The target is the protein component of ribonuclease P from Croceibacter atlanticus, part of the enzyme that trims precursor tRNAs. The site is a lysine-rich surface of helices and nearby loops, and the binder is a nanobody that meets it with both its CDR loops and its framework.

Target sequence: MDQSFPNTEHLKGKTLINELFLNGKSVTAYPLRMYYIPLKDNDVKGFKVGVSVPKRNFKLAVHRNRIKRLLRESFRKNKYLVYNGTTQHFALLIVYIGKETPEYEFVETKFKKLVGAFLKAVS

Starting nanobody: QVQLQESGGGLVQAGGSLRLSCAASGSTIGNNDMTWYRQAPGKQREWVATMLGDGDTFYASSVEGRFTLSRDNAKNTVYLQMNSLKPEDTAVYYCNLLRDTREYWGQGTQVTVSS

Predicted starting complex, target first:
Amino acid sequence: MDQSFPNTEHLKGKTLINELFLNGKSVTAYPLRMYYIPLKDNDVKGFKVGVSVPKRNFKLAVHRNRIKRLLRESFRKNKYLVYNGTTQHFALLIVYIGKETPEYEFVETKFKKLVGAFLKAVS
Amino acid sequence: QVQLQESGGGLVQAGGSLRLSCAASGSTIGNNDMTWYRQAPGKQREWVATMLGDGDTFYASSVEGRFTLSRDNAKNTVYLQMNSLKPEDTAVYYCNLLRDTREYWGQGTQVTVSS
Repeated sequence: MDQSFPNTEHLKGKTLINELFLNGKSVTAYPLRMYYIPLKDNDVKGFKVGVSVPKRNFKLAVHRNRIKRLLRESFRKNKYLVYNGTTQHFALLIVYIGKETPEYEFVETKFKKLVGAFLKAVS
Repeated sequence: QVQLQESGGGLVQAGGSLRLSCAASGSTIGNNDMTWYRQAPGKQREWVATMLGDGDTFYASSVEGRFTLSRDNAKNTVYLQMNSLKPEDTAVYYCNLLRDTREYWGQGTQVTVSS
């Protein structure tokens, strides 16, 4: 099982990000929210995944970067739960909407619940 | 080494029930994520239901309300209770265990629902 999170899986590009916010849906497992939109088959080769921590909730970059690393690690370790759960490919944006700095185990537990909600929503 | 063995499949008339079992060896099922998938002939594999390590369960919309996950830690077994079965539930059912970024798969058990 590939545990990496290579650049080809990263959410990039203004057009795709704009489409996500305009037409995407979301699921929530507080303190995580994930926005998602289906990707067109002829445009992409699999999932595109990004993470976000709002500046309004965490003013110091070191704190935001720490939380982003926790989100990326949670995805990396559990990405096959996402990939095996659907035959469609999606753009995903995972947003930390909490206001307190979390520990990794808590983030990973909530990420798995977020994935459960996502899989139900797209099934 | 982790091994999973599904059982409990078979032939049943529409409206009937079956209980699938997934027995694990080489790892406890507690604190691990257990998932059922199914694959009908000529179709892609689809997600059915997941029980997370903490016991929370999630179901595909097509089976919610009809299928129920449970587990027996003493027997190291996850169950899928399937009620109100429909012909479209016909498939090979596979269990999957995710532990430490590794996936383990059973060989599958056939479920056939006749009309």

All structures, and all verdicts on whether binding rises, falls or holds, are computed rather than measured. Numbering runs sequentially along each chain, without an antibody scheme. Each design is compared with the parent sequence, the best so far.

Q: What happens with D to H at position 54 and F to L at position 58? In the binder's CDR2, D54 forms a salt bridge with target K113, while F58 rests against target K113, G116 and A117.

A: The design is far inferior by the score and cannot be placed reliably on the target. Losing either the charge or the ring could be responsible.

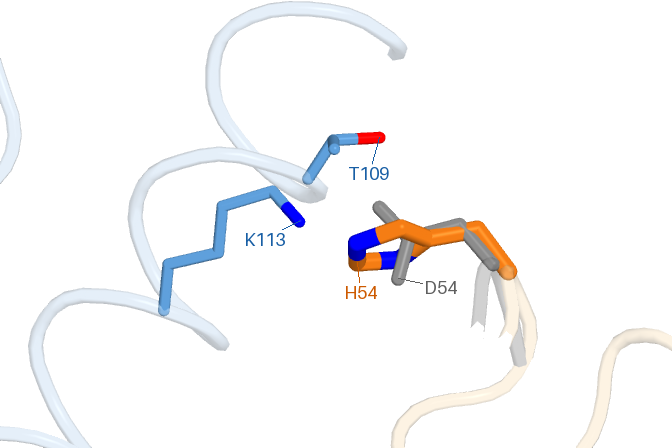
D to H at position 54, overlaid on the parent pose, with the old side chain gray, the new one orange and target T109 and K113 blue. Each close-up shows one of several predicted models, with close polar atoms joined by dashes; some don't hold up in repeat predictions, and the text doesn't count them.

Q: What about D to E at position 54, keeping an acid near target K113, with F to V at position 58?

A: This too is far inferior by the score, with an uncertain binding mode. Retaining the charge is not enough: glutamate may be too long, or valine too small.

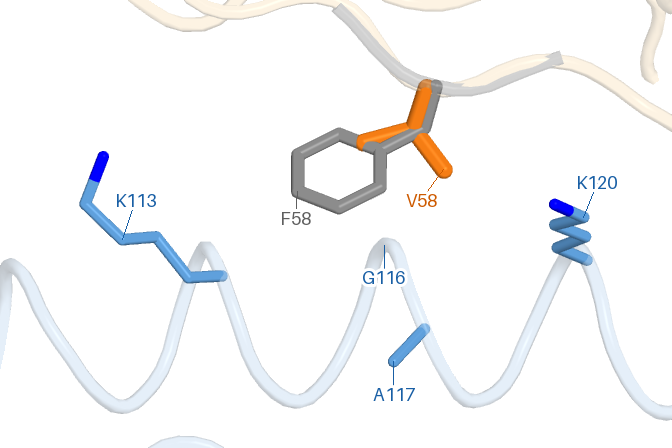
F to V at position 58, overlaid on the parent pose, with target K113, G116, A117 and K120.

Q: What does F to G at position 58 do alone, removing the ring that covers target K113, G116 and A117?

A: By the score it is far inferior, and no dependable complex emerges. The target's small glycine and alanine probably leave a shallow patch that phenylalanine fills, though glycine may also loosen the binder's backbone.

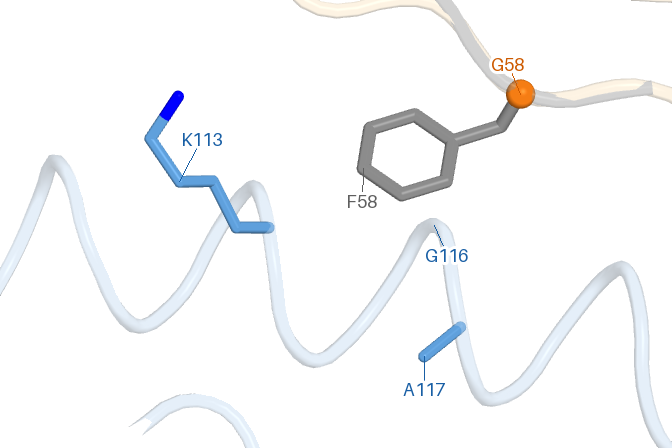
F to G at position 58, overlaid on the parent pose, with target K113, G116 and A117.

Q: How does D to N at position 33 fare? This CDR1 aspartate lies against target K112 and forms a salt bridge with it.

A: The design is superior by the score and becomes the parent sequence. Binder N33 only grazes target N78, L81 and K112. These contacts do not explain the gain, but the salt bridge appears dispensable.

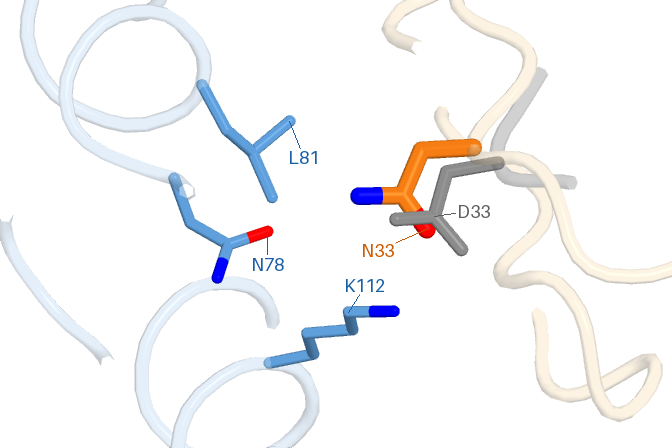
D to N at position 33, with target N78, L81 and K112.

Q: What follows from T to I at position 50 and D to S at position 54? In CDR2, T50 brushes target L81 and D54 pairs with target K113.

A: The result is far inferior by the score, with no trustworthy placement. Serine cannot form the salt bridge, although the bulkier isoleucine could also contribute.

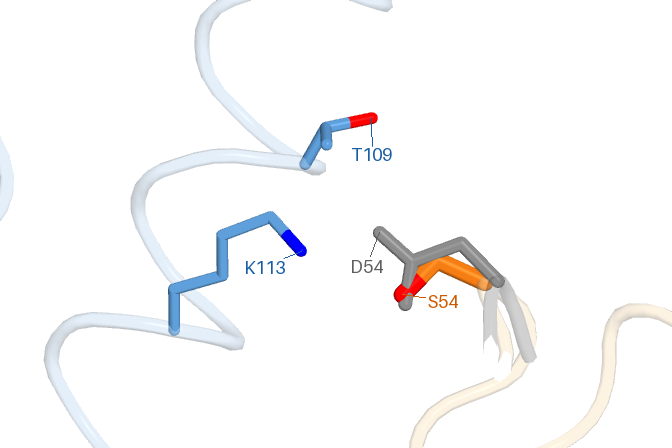
D to S at position 54, overlaid on the parent pose, with target T109 and K113.

Q: What about D to W at position 56, T to M at position 101 and E to W at position 103? Binder D56 also forms a salt bridge with target K113. In CDR3, T101 hydrogen-bonds to target Q3 and touches K77, while E103 hydrogen-bonds to target N84 and touches Y80.

A: This combination is far inferior by the score, and its position on the target is unresolved. Large hydrophobic groups may fit poorly among these polar partners, but no one substitution can be blamed.

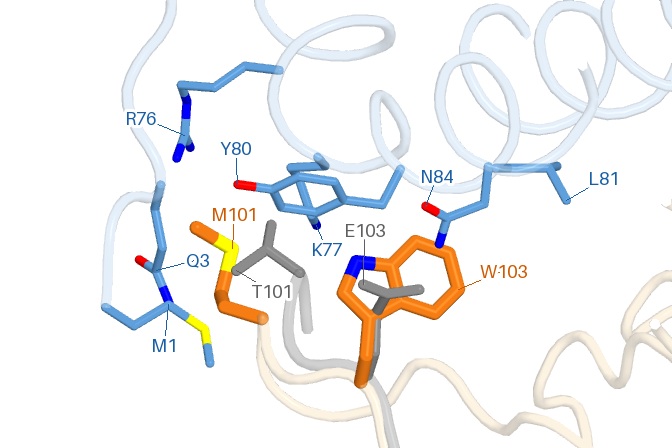
T to M at position 101 and E to W at position 103, overlaid on the parent pose, with target residues including Q3, K77, Y80 and N84.

Q: How do Y to F at position 59 and E to I at position 103 compare with the parent sequence? Y59 in CDR2 skims target K120, and binder E103 meets target Y80 and N84.

A: The design is far inferior by the score and lacks a convincing docked arrangement. Isoleucine's side chain cannot hydrogen-bond to target N84, a plausible cause, though the lost tyrosine hydroxyl may matter too.

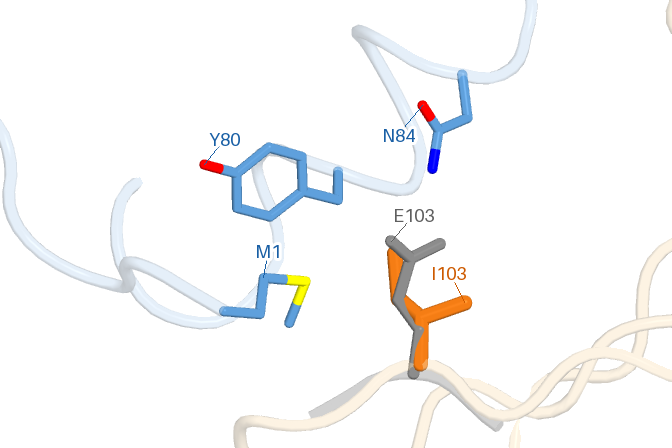
E to I at position 103, with target M1, Y80 and N84.

Q: What comes of N to W at position 33 and D to L at position 54? Binder N33 lightly contacts target N78, L81 and K112, while D54 pairs with target K113.

A: By the score the pair is far inferior, and the modelled complex is unreliable. Leucine removes a partner for the lysine's charge, and tryptophan may crowd the interface.

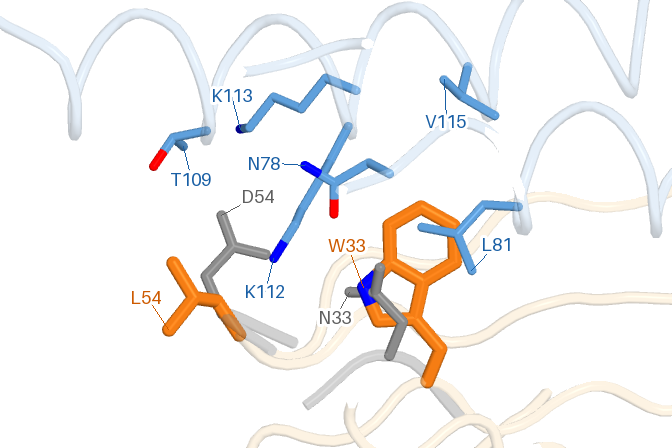
N to W at position 33 and D to L at position 54, with target residues including N78, L81, K112 and K113.

Q: What about F to L at position 58 with L to M at position 98? Binder F58 covers target K113, G116 and A117, and L98 in CDR3 leans on target L81.

A: The design is far inferior by the score, with no clear binding mode. Methionine's role is not isolated, but the result fits a need for more than hydrophobicity at position 58.

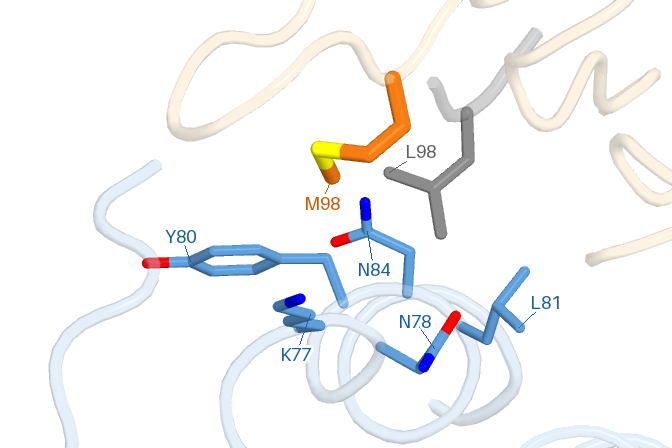
L to M at position 98, with target K77, N78, Y80, L81 and N84.

Q: What happens with T to F at position 35, Y to K at position 59 and R to K at position 102? T35 in CDR1 just reaches target L81, Y59 skims target K120, and R102 in CDR3 lies against target M1.

A: Together they are far inferior by the score and leave the placement in doubt. Phenylalanine may be too bulky, or the lysine at 59 may repel target K120.

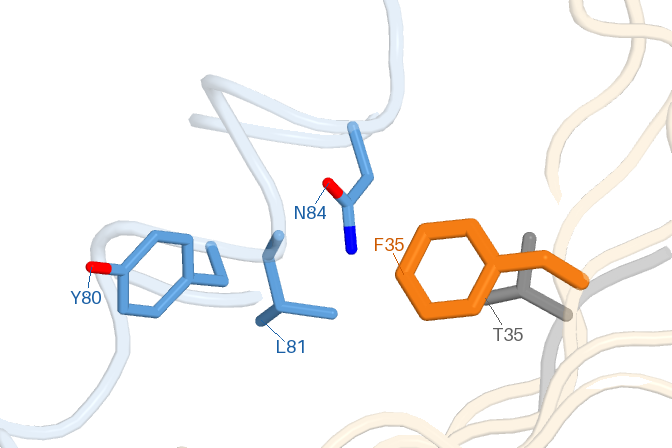
T to F at position 35, with target Y80, L81 and N84.

Q: How do L to Y at position 98 and R to K at position 99 fare? In CDR3, L98 touches target L81, while R99 has no consistent target partner.

A: The design is superior by the score, and both substitutions join the parent sequence. Binder Y98 hydrogen-bonds to target Q3 and the K77 backbone and sits against target Y80, while K99 makes no lasting contact. Binder N33 gains a hydrogen bond to target Y80, and T101 loses its bond to target Q3 and its contact with K77. Tyrosine, offering both a ring and a hydroxyl, is the likelier contributor, though it is not introduced alone.

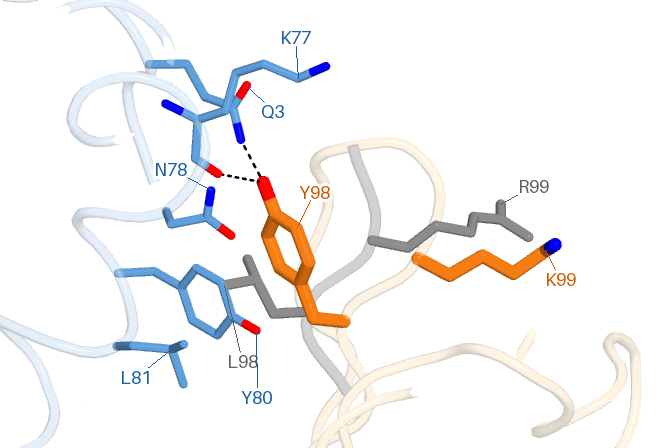
L to Y at position 98 and R to K at position 99, with target Q3, K77, N78, Y80 and L81.

Q: What does T to I at position 101 do? The threonine now simply rests against target Q3.

A: It is inferior by the score. Isoleucine touches target Q3 and K77, but binder Y98 loses its hydrogen bond to Q3, which may be part of the cost.

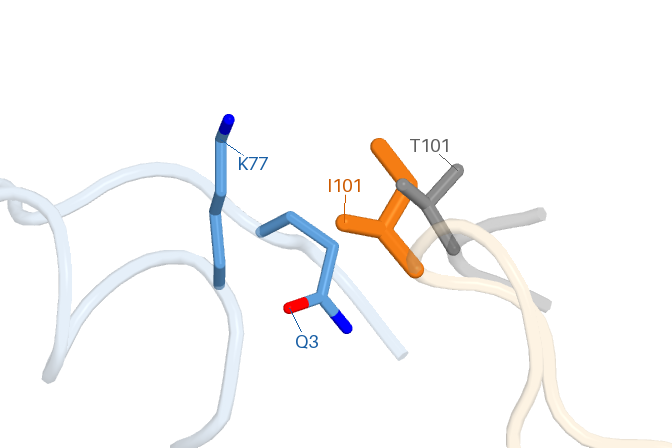
T to I at position 101, with target Q3 and K77.

Q: What about Y to I at position 98, where the tyrosine bonds to target Q3 and the K77 backbone and touches Y80?

A: By the score it is far inferior. Isoleucine contacts target L81 and the binder shifts: its N33 and E103 lose their contacts with target Y80, and its framework E64 no longer lies against target K120. Since K99 stays, this supports tyrosine as an anchor.

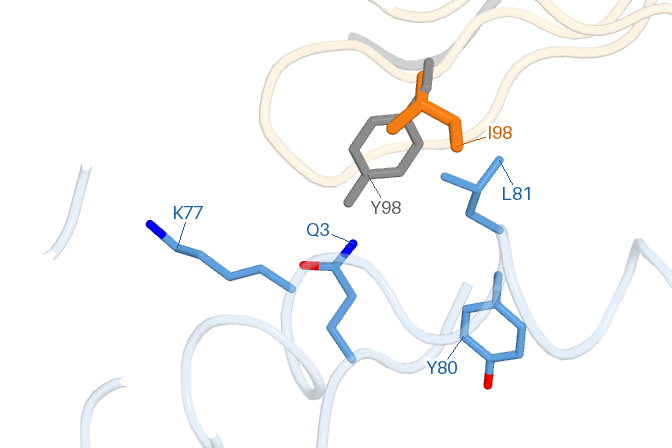
Y to I at position 98, with target Q3, K77, Y80 and L81.

Q: What if the same Y to I at position 98 comes with L to D at position 52? L52 in CDR2 lies along target K112 and K113.

A: The design is far inferior by the score and has no credible docking. An extra acid near the lysines does not make up for the tyrosine, and may sacrifice contact with their hydrocarbon stems.

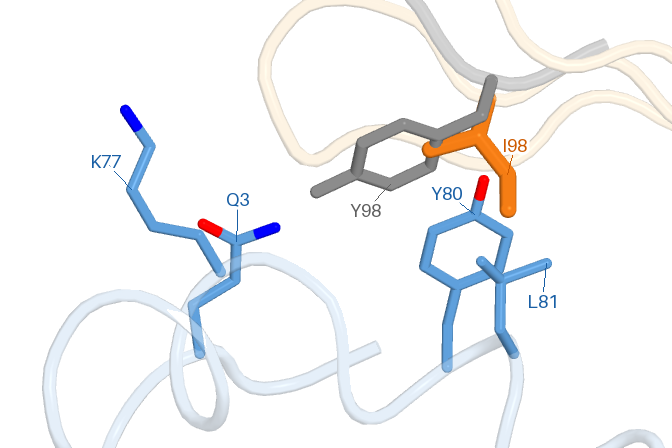
Y to I at position 98, overlaid on the parent pose, with target Q3, K77, Y80 and L81.

Q: How does T to P at position 28 combine with T to I at position 101? T28 in CDR1 has no regular target contact, and binder T101 touches target Q3.

A: The pair is inferior by the score. Binder P28 stays unengaged and I101 still meets Q3, so the contacts offer no explanation.

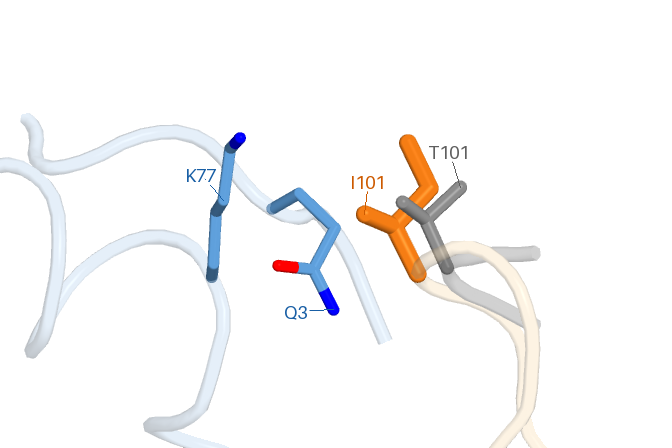
T to I at position 101, with target Q3 and K77.

Q: What about N to P at position 33, T to I at position 101 and E to Q at position 103? Binder N33 hydrogen-bonds to target Y80, T101 touches target Q3, and E103 touches target Y80 and bonds to N84.

A: This design is superior by the score, and all three substitutions are kept. Binder P33 nestles against target L81 and K112, I101 adds a backbone hydrogen bond to target Q3, and Q103 touches target M1 while keeping the N84 bond. Binder Y98 gains close contact with target K77, N78 and L81, although E64 no longer lies against target K120. Because isoleucine at 101 is inferior alone, the gain probably comes from the other substitutions or from their combined fit.

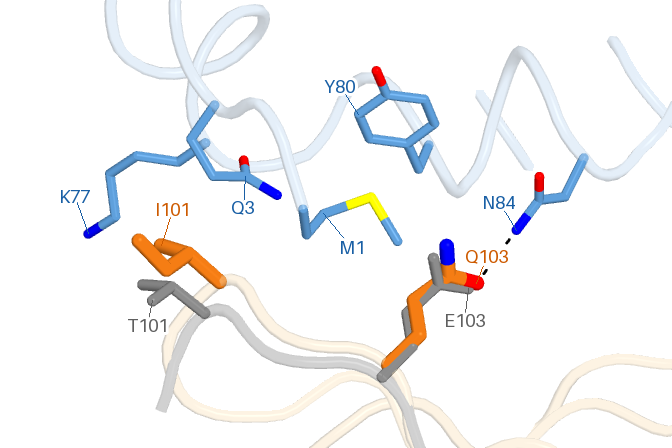
E to Q at position 103 and T to I at position 101, with target M1, Q3, K77, Y80 and N84.

That design is the best overall, and far superior to the start by the score: QVQLQESGGGLVQAGGSLRLSCAASGSTIGNNPMTWYRQAPGKQREWVATMLGDGDTFYASSVEGRFTLSRDNAKNTVYLQMNSLKPEDTAVYYCNLYKDIRQYWGQGTQVTVSS

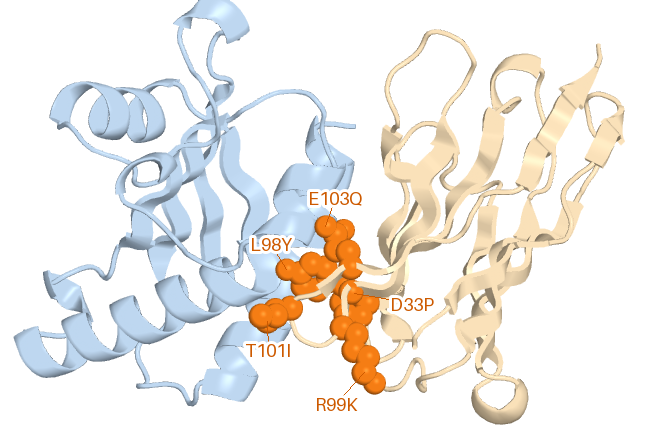
The whole final complex, with the target pale blue, the binder pale orange and side chains that differ from the start as orange spheres.

For this target, the predictions favor a binder with aromatic anchors: F58 over target G116 and A117, and Y98 against target K77, N78, Y80 and L81, hydrogen-bonding to the K77 backbone. They also favor keeping binder L52, D54 and D56 around target K113, though these are only ever changed alongside other positions. Neutral asparagine or proline suits position 33, and position 103 appears to want a polar partner for target N84.

The binder's framework supplies further modelled contacts, untested by substitution: Y37 with target N84, Q44 with T87, W47 with G85, L119, K120 and S123, S61 with S123, and E64 in a salt bridge with K120.

The predictions argue against shrinking either aromatic anchor or introducing isoleucine at 101 alone and, less certainly, against replacing the CDR2 aspartates or making position 103 hydrophobic.